# Stepwise substitutions in a minibinder against CheD

The target is the probable chemoreceptor glutamine deamidase CheD from an unclassified Nitrospirota bacterium.

Target sequence: MSNSETLQEVYTGEVRSTRRATLVSNAIGSCIAVMMIDEFRQTGGIAHVMLPGSAERAQQDCPFRYAENAIEELIRQMKDLGSRQSDLVAVLAGGGNVLRRPDDTICSMNIGSVLAGLERRRVPVAASSLGGMQRRKVRLDLSTRRVFHTLGDGCEEVLWQAVL

Starting binder: SKELAERVLEQFQALFEFAKKNGINVEFTLSSEKGKELKVSSNSSDWYDDLKSFIIGGELSDEELEKLEEIF

A model of the two together, with the target as the first chain:
Amino acid sequence: MSNSETLQEVYTGEVRSTRRATLVSNAIGSCIAVMMIDEFRQTGGIAHVMLPGSAERAQQDCPFRYAENAIEELIRQMKDLGSRQSDLVAVLAGGGNVLRRPDDTICSMNIGSVLAGLERRRVPVAASSLGGMQRRKVRLDLSTRRVFHTLGDGCEEVLWQAVL
Amino acid sequence: SKELAERVLEQFQALFEFAKKNGINVEFTLSSEKGKELKVSSNSSDWYDDLKSFIIGGELSDEELEKLEEIF
Repeated sequence: MSNSETLQEVYTGEVRSTRRATLVSNAIGSCIAVMMIDEFRQTGGIAHVMLPGSAERAQQDCPFRYAENAIEELIRQMKDLGSRQSDLVAVLAGGGNVLRRPDDTICSMNIGSVLAGLERRRVPVAASSLGGMQRRKVRLDLSTRRVFHTLGDGCEEVLWQAVL
Repeated sequence: SKELAERVLEQFQALFEFAKKNGINVEFTLSSEKGKELKVSSNSSDWYDDLKSFIIGGELSDEELEKLEEIF
């Protein structure tokens, strides 16, 4: 059965959460897809983070490009769907140096900022697919509570699955 | 498509603004299959107009725009 009517793409700088949809991010290079899943409720979301740190006043037209703002908003949306922050885990994908730049500080800054932001908010990272030089795609399927990733031109693989 | 090109431009713009604010210089050499080339640096005063002209100006196919989007 196709899930196309409930499939939602989360583009760079967007944060979406759901109880029933499949969420995807189809073009991930240096960005980090921060996927949050409730260990007990059927809720989850994706923040598609582009930049480390926090948005300043000049960047408030798209604050969710920034790791701190995006993580905070994703937690807020998950709570609005009935989650408790202590029940959330994160699954991460991205931070790939697709252009193979020898001094690529943006990828490492994004990875570090996301990890630090989640640690400060006590959301553990349950699985990750970070770094390297390949682009990624991700799919969060709430019906099965699985996270899939695709690395480069490879096949889609399960990155994380809820225990129940 | 116009939506895809605009999204790609916004991604480059956000990166260049971040780089300039943080004292990081980012440089790209962008090429099209039609043979046009753009060299652009976040330290250049014209970077936005150059990126917009190249990305929005119809030189890039949707396939090329999708590949640019994968950088981010």

Nothing here was measured in a laboratory: structures and outcomes alike are computed predictions.

Step 1. The binder takes three substitutions: Phe18 to Tyr, Glu69 to Lys and Phe72 to His. Phe18 lies against the target's Leu51, Pro52, Ile106 and Met109, and Glu69 against its Ala27. The terminal Phe72 touches target Met50 and hydrogen-bonds, backbone to backbone, with Gly29, Ser30 and Cys31. All told, the variant is predicted to bind far more weakly. It cannot be placed reliably on the target, so contacts offer no explanation. The starting binder remains the working design.

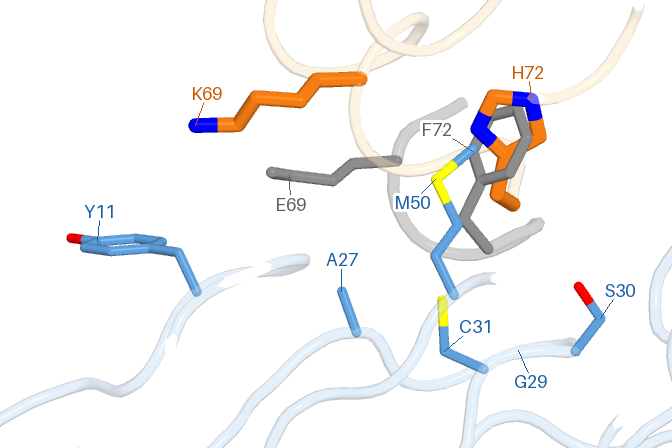
Phe72 to His and Glu69 to Lys near target Ala27, Ser30 and Met50, with old side chains gray, new ones orange and target residues blue. The close-ups each come from a single predicted structure, whose polar contacts are dashed; only those that persist from model to model count as bonds in the text.

Step 2. Binder Glu27 goes to Ser, Glu70 to Ile and Ile71 to Lys. Glu27 has a backbone hydrogen bond with target Arg101, Glu70 forms a salt bridge with target Arg135, and Ile71 rests on target Leu99. Following these changes, predicted binding drops sharply, and they are discarded. Positions 70 and 71 lose their backbone bonds to the target, and Lys71 only grazes Leu99. A charge at this hydrophobic spot may unseat the binder's tail.

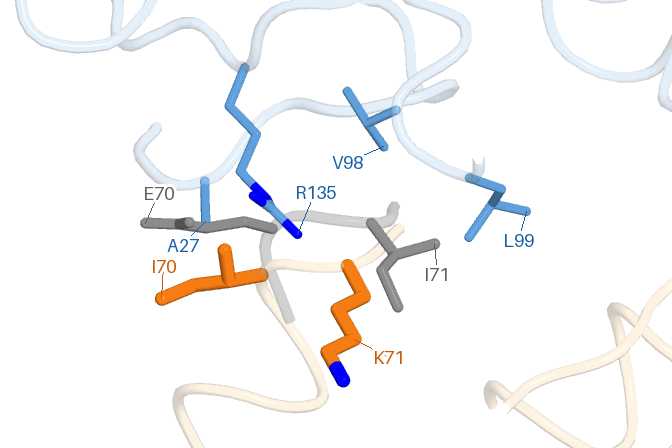
Glu70 to Ile and Ile71 to Lys beside target Ala27, Leu99 and Arg135.

Step 3. Binder Glu10, salt-bridged to target Arg65, goes to Val, and Val26, at the fringe of target Arg101, goes to Ser. Modeled together, they appear to leave binding unaffected and are not kept. Val10 hardly reaches Arg65, suggesting that the bridge contributes little.

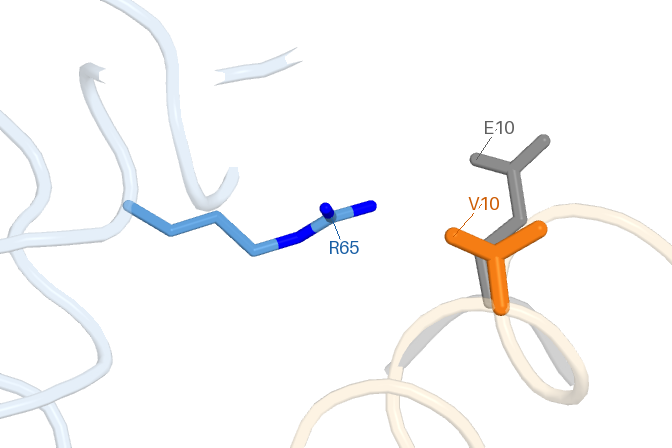
Glu10 to Val beside target Arg65.

Step 4. Binder Gln11 goes to Asn and Phe28 to Met. Gln11, in the first helix, hydrogen-bonds to target Thr12, while Phe28, on the first strand, contacts target Leu99. The variant is expected to gain affinity and becomes the working design. Asn11 touches Thr12 without the hydrogen bond, Met28 retains Leu99, and binder Glu70 now meets target Ala27. A shorter amide or a more flexible hydrophobic group may fit better, but neither is tested alone.

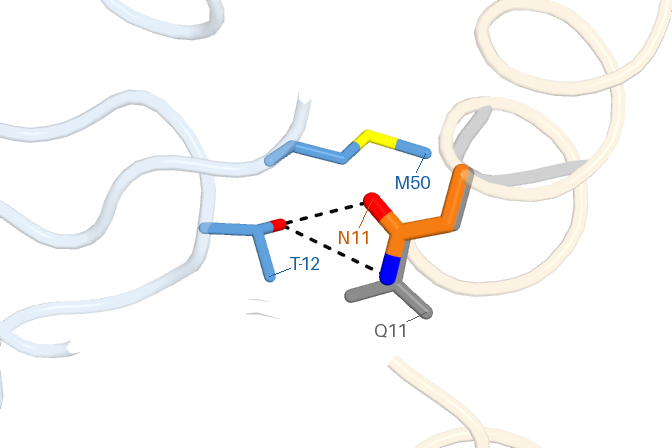
Gln11 to Asn near target Thr12 and Met50.

Step 5. Binder Arg7 goes to Gln, Leu15 to Thr and Phe72 to Leu. The old side chains touch target Tyr11, Ile106 and Met50, respectively. The substitutions are neutral for predicted affinity and are set aside. All three contacts fade, although Leu72 keeps backbone bonds to target Gly29 and Ser30. Binder Asn11 gains contacts with target Met50 and Arg65, which may compensate.

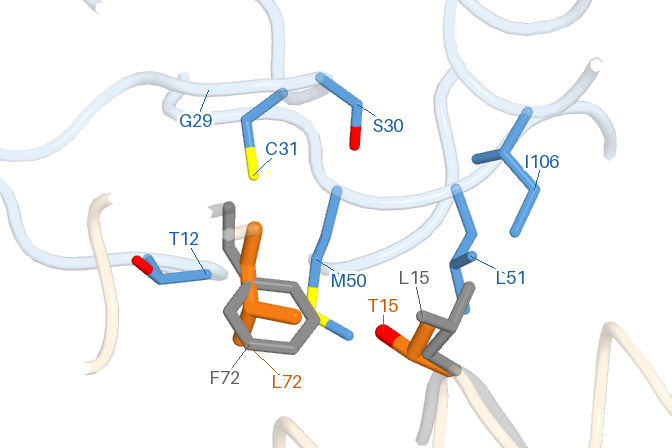
Phe72 to Leu and Leu15 to Thr near target Ser30, Met50 and Ile106.

Step 6. Along the binder's first helix, Leu15 goes to Tyr, Phe18 to Tyr and Lys21 to Arg. Leu15 touches target Ile106, Phe18 covers the patch around target Leu51, and Lys21 pairs with target Glu56. With these substitutions, computed affinity rises, and all three enter the working design. Tyr15 spans target Met50 and Ile106 and hydrogen-bonds to Asp104. Tyr18 adds target Tyr66 to its contacts, while Arg21 leaves Glu56 to touch Gln59 and hydrogen-bond to Tyr66. The gain plausibly comes from covering more hydrophobic surface while satisfying polar groups at its rim.

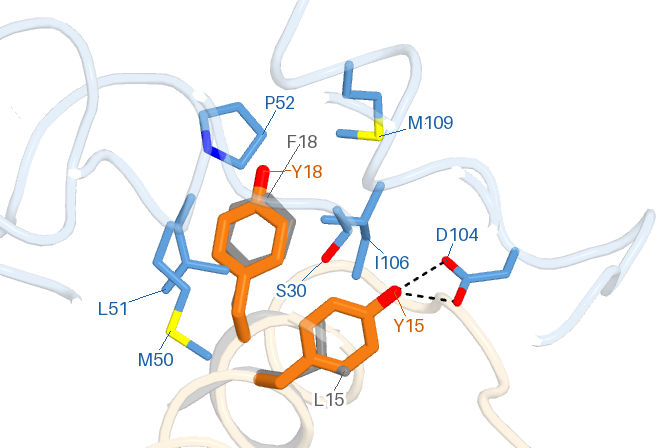
Phe18 to Tyr and Leu15 to Tyr against target Met50, Leu51, Asp104 and Ile106.

Step 7. Binder Glu10 goes to Asp, Asn25 to Leu and Asp49 to Glu. Glu10 now only brushes target Arg65, Asn25 skirts target Arg101 and Asp103, and Asp49 makes no lasting contact. Overall, the variant is predicted to bind no differently and is dropped. The replacements are just as peripheral, which probably explains the tolerance.

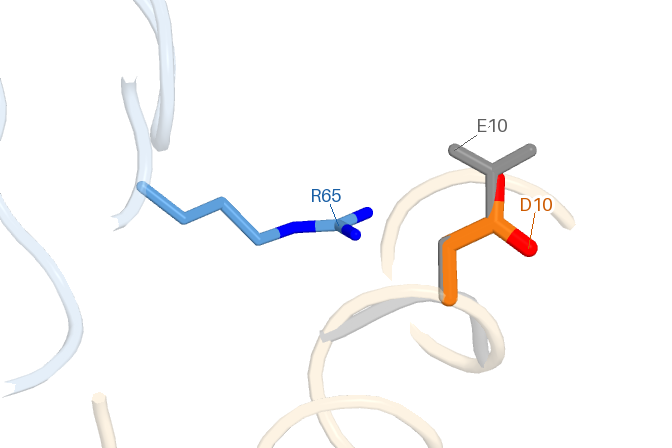
Glu10 to Asp near target Arg65.

Step 8. Binder Val8 goes to Ala and Lys52 to Glu, at helical positions that do not engage the target. After these substitutions, predicted binding is essentially unaltered, and the working design stands. Neither new residue reaches the target, so even the charge reversal seems to go unnoticed.

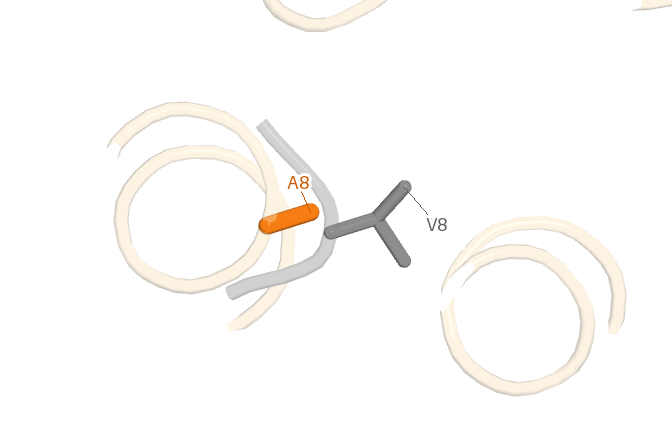
Val8 to Ala, with no target residue close enough to draw.

Step 9. Binder Ala14 goes to Tyr, Glu70 to Tyr and Phe72 to Asn. Ala14 sits against target Met50 and Arg65, Glu70 pairs with target Arg135, and Phe72 lies along target residues 29 to 31. In the model this combination impairs binding, so it is discarded. Tyr14 hydrogen-bonds to target Asp61, and Tyr70 to target Asn26 and Lys137, while Asn72 keeps its backbone bonds. The Arg135 bridge disappears and binder Ile24 leaves target Ile106. The bulky rings may disturb the fit despite adding contacts.

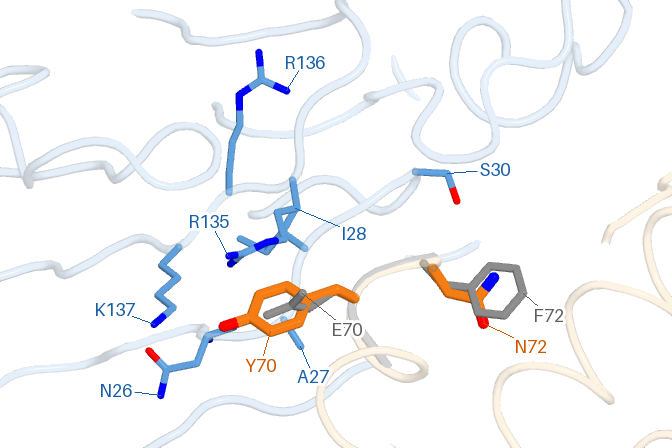
Glu70 to Tyr and Phe72 to Asn near target Asn26, Ser30, Arg135 and Lys137.

Step 10. Binder Asn25 goes to Leu, Ser32 to Ala and Ile71 to Val. Only Ile71 is firmly engaged, touching target Leu99 and bonding to the backbone of Ser30. The variant is expected to match the working design's affinity and is not adopted. Val71 preserves both interactions, so a smaller branched side chain seems sufficient.

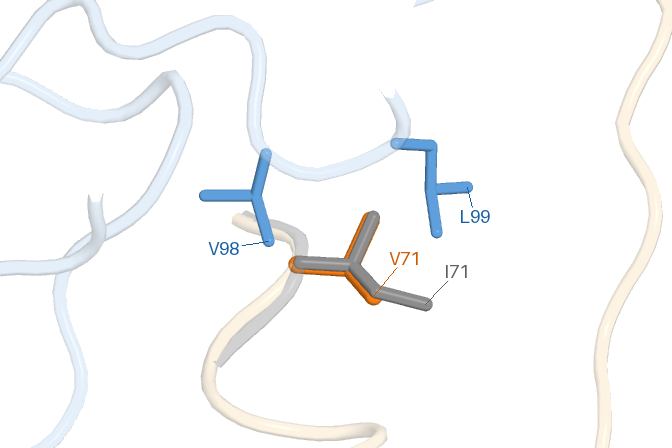
Ile71 to Val beside target Val98 and Leu99.

Step 11. Binder Arg21 goes to Lys, Lys39 to Ser and Glu69 to Leu. Arg21 contacts target Gln59 and Tyr66, Lys39 is away from the interface, and Glu69 touches target Ala27. These substitutions reduce predicted affinity and are not kept. Lys21 returns to target Glu56, Leu69 scarcely meets Ala27, and binder residues 70 and 71 both lose their backbone bonds to the target. The loosened tail is a possible cause.

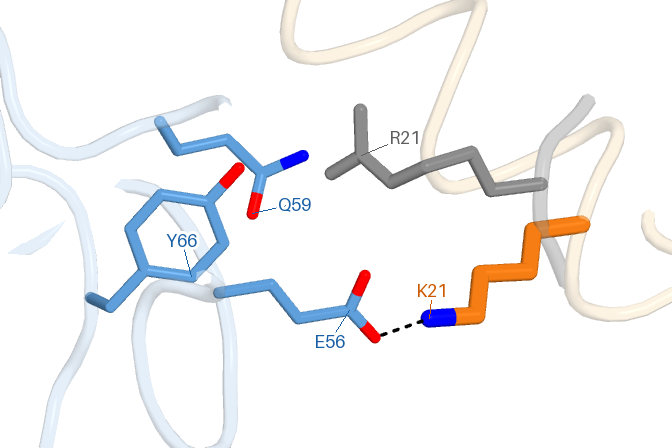
Arg21 to Lys near target Glu56, Gln59 and Tyr66.

Step 12. Binder Asn11, Tyr15 and Ile71 each go to Phe. Asn11 touches target Thr12 and Met50, Tyr15 hydrogen-bonds to target Asp104, and Ile71 lies on target Leu99. Should the binder carry all three, its predicted affinity falls steeply, so the working design stays. Phe11 and Phe71 keep their neighbors, but Phe15 loses both Asp104 and Met50. The missing hydroxyl, crowding by the new rings, or both could be responsible.

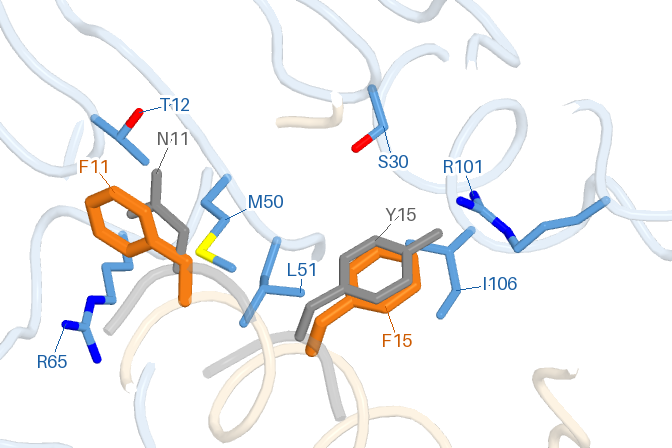
Tyr15 to Phe and Asn11 to Phe near target Thr12, Met50, Arg101 and Ile106.

Step 13. Binder Asn11, beside target Thr12 and Met50, goes to Gly, and Arg21, bonded to target Tyr66, goes to Trp. Taken together, the variant is predicted to bind much more weakly and is discarded. Gly11 makes only glancing contacts, and Trp21 finds no stable partner. Glycine also tends to destabilize helices, which may compound the loss.

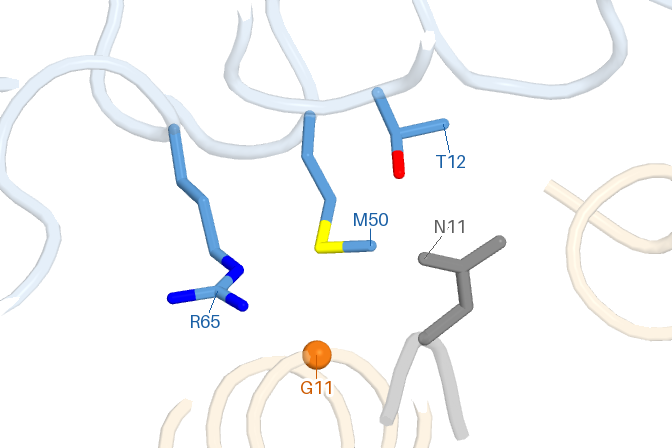
Asn11 to Gly near target Thr12, Met50 and Arg65.

Step 14. Binder Glu69, against target Ala27, goes to Phe, and Phe72, against target Met50, goes to Trp. Following this pair, modeled binding is reduced, and neither is retained. Phe69 shifts to target Tyr11, while Trp72 keeps its backbone bonds and adds target Leu99. Binder Arg21 slips off target Gln59, but the contacts do not clearly explain the decline.

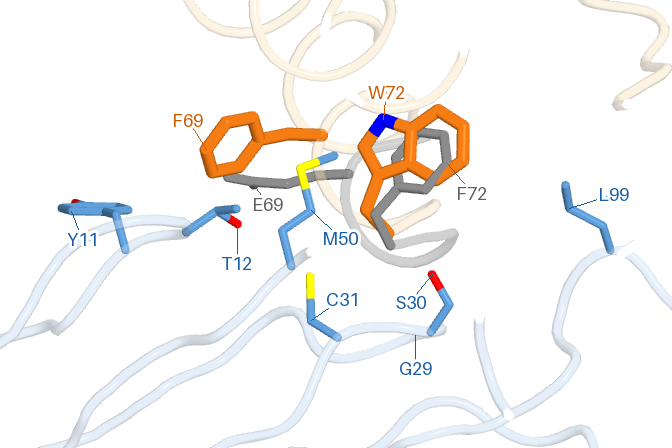
Phe72 to Trp and Glu69 to Phe near target Tyr11, Met50 and Leu99.

Step 15. Binder Asn25 goes to Asp, Glu69 to Leu and Phe72 to Ile. The originals lie near target Asp103, Ala27 and Met50, respectively. As modeled, the set appears to leave binding unaffected and is not carried forward. Asp25 sits near the like-charged Asp103, and Ile72 loses Met50 but keeps backbone bonds to target Ser30 and Cys31. Leu69 is tolerated here, so it need not be what weakened step 11.

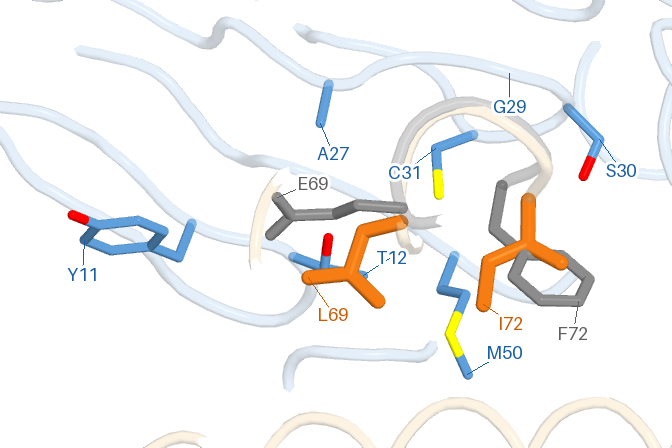
Phe72 to Ile and Glu69 to Leu near target Ala27, Ser30, Cys31 and Met50.

Step 16. Binder Glu10 goes to Arg, Glu27 to Asp and Phe72 to Lys. The glutamates lightly touch target Arg65 and Arg101, respectively, and Phe72 lies against target Met50. The variant is expected to retain about the same affinity and is set aside. Asp27 forms a salt bridge with Arg101, perhaps offsetting repulsion between Arg10 and Arg65. Lys72 holds only target Ser30, through backbone bonds, suggesting that the ring is dispensable.

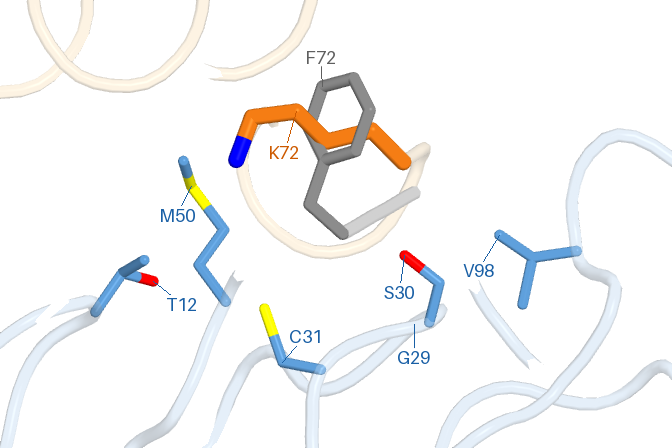
Phe72 to Lys near target Gly29, Ser30, Cys31 and Met50.

Step 17. Binder Tyr18, on the patch around target Leu51, goes to Phe, and Asn25, at the edge of target Asp103, goes to Lys. The substitutions are predicted to be neutral, leaving the working design unchanged. Phe18 keeps every partner except target Tyr66, so the hydroxyl probably adds little.

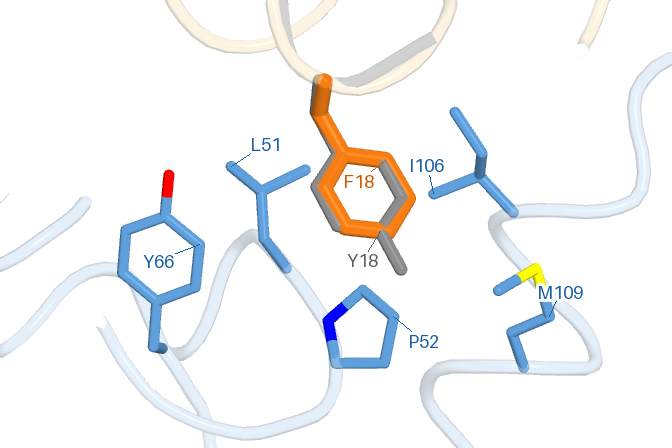
Tyr18 to Phe against target Leu51, Pro52, Tyr66, Ile106 and Met109.

Step 18. Binder Glu10 goes to Gln, Arg21 to Leu and Glu70 to Ala. Glu10 is marginal, Arg21 bonds to target Tyr66, and Glu70 pairs with target Arg135. With these in place, computed affinity holds steady, and they are not adopted. Both polar interactions vanish, so neither seems essential, while Ala70 keeps its backbone bond to target Gly29. By elimination, Tyr15 looks the likeliest contributor in step 6, though it is never tested alone.

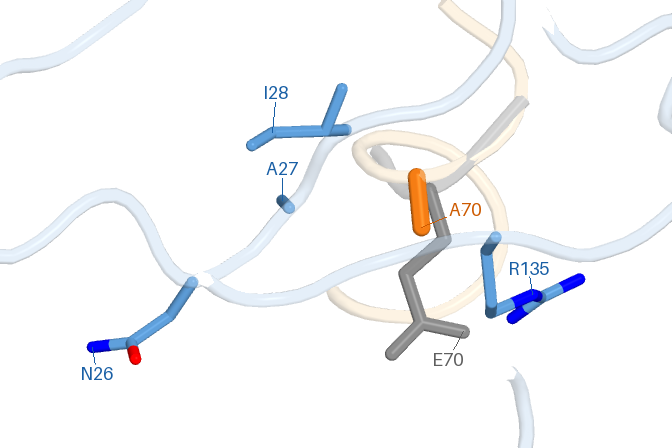
Glu70 to Ala beside target Ala27 and Arg135.

Step 19. Binder Ala14, against target Met50 and Arg65, goes to Asp, and Ile71, against target Leu99, goes to Thr. In all, the variant is predicted to bind about equally well and is not kept. Asp14 trades Met50 for a salt bridge with Arg65. Thr71 loses its backbone bond to target Ser30 but still touches Leu99, probably because its branched shape resembles valine's.

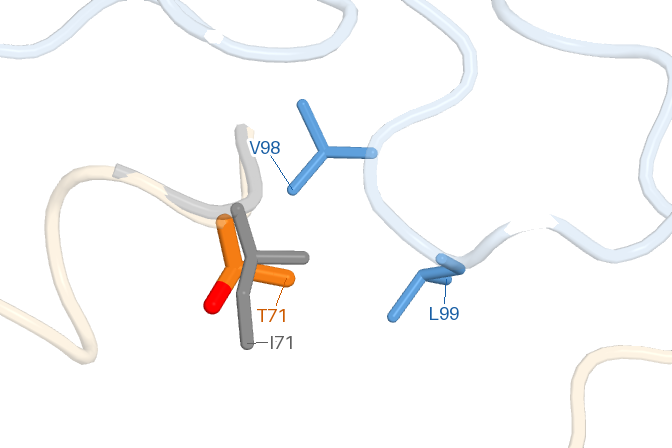
Ile71 to Thr beside target Val98 and Leu99.

The best design comes from step 6 and is predicted to bind better than the starting binder. It carries Gln11 to Asn, Leu15 to Tyr, Phe18 to Tyr, Lys21 to Arg and Phe28 to Met.

Final binder: SKELAERVLENFQAYFEYAKRNGINVEMTLSSEKGKELKVSSNSSDWYDDLKSFIIGGELSDEELEKLEEIF

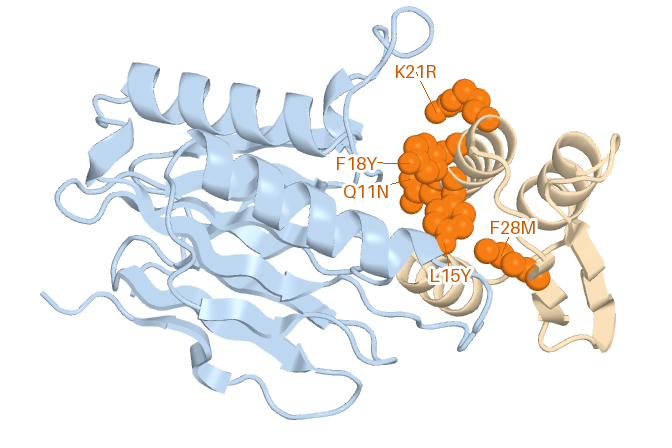
The final complex, with the target pale blue, the binder pale orange and side chains that differ from the start as orange spheres.

The predictions favor a binder whose first helix covers the target's hydrophobic patch of Met50, Leu51, Pro52, Ile106 and Met109. That means Tyr at binder position 15, reaching target Asp104, and Tyr or Phe at 18, supported by Asn at 11 and a small residue at 14. They also favor a tail whose backbone pairs with target Gly29 to Cys31, with Met at binder position 28 and Ile, Val or Thr at 71 against target Leu99. Position 72 accepts Phe, Leu, Ile or Lys, and peripheral salt bridges appear optional.

The changes to avoid are known only from combinations, so each is a suspect: Gly or Phe at binder position 11, Phe at 15, Trp at 21, Lys or Phe at 71, Lys at 69, and new aromatic bulk at 14, 69, 70 or 72.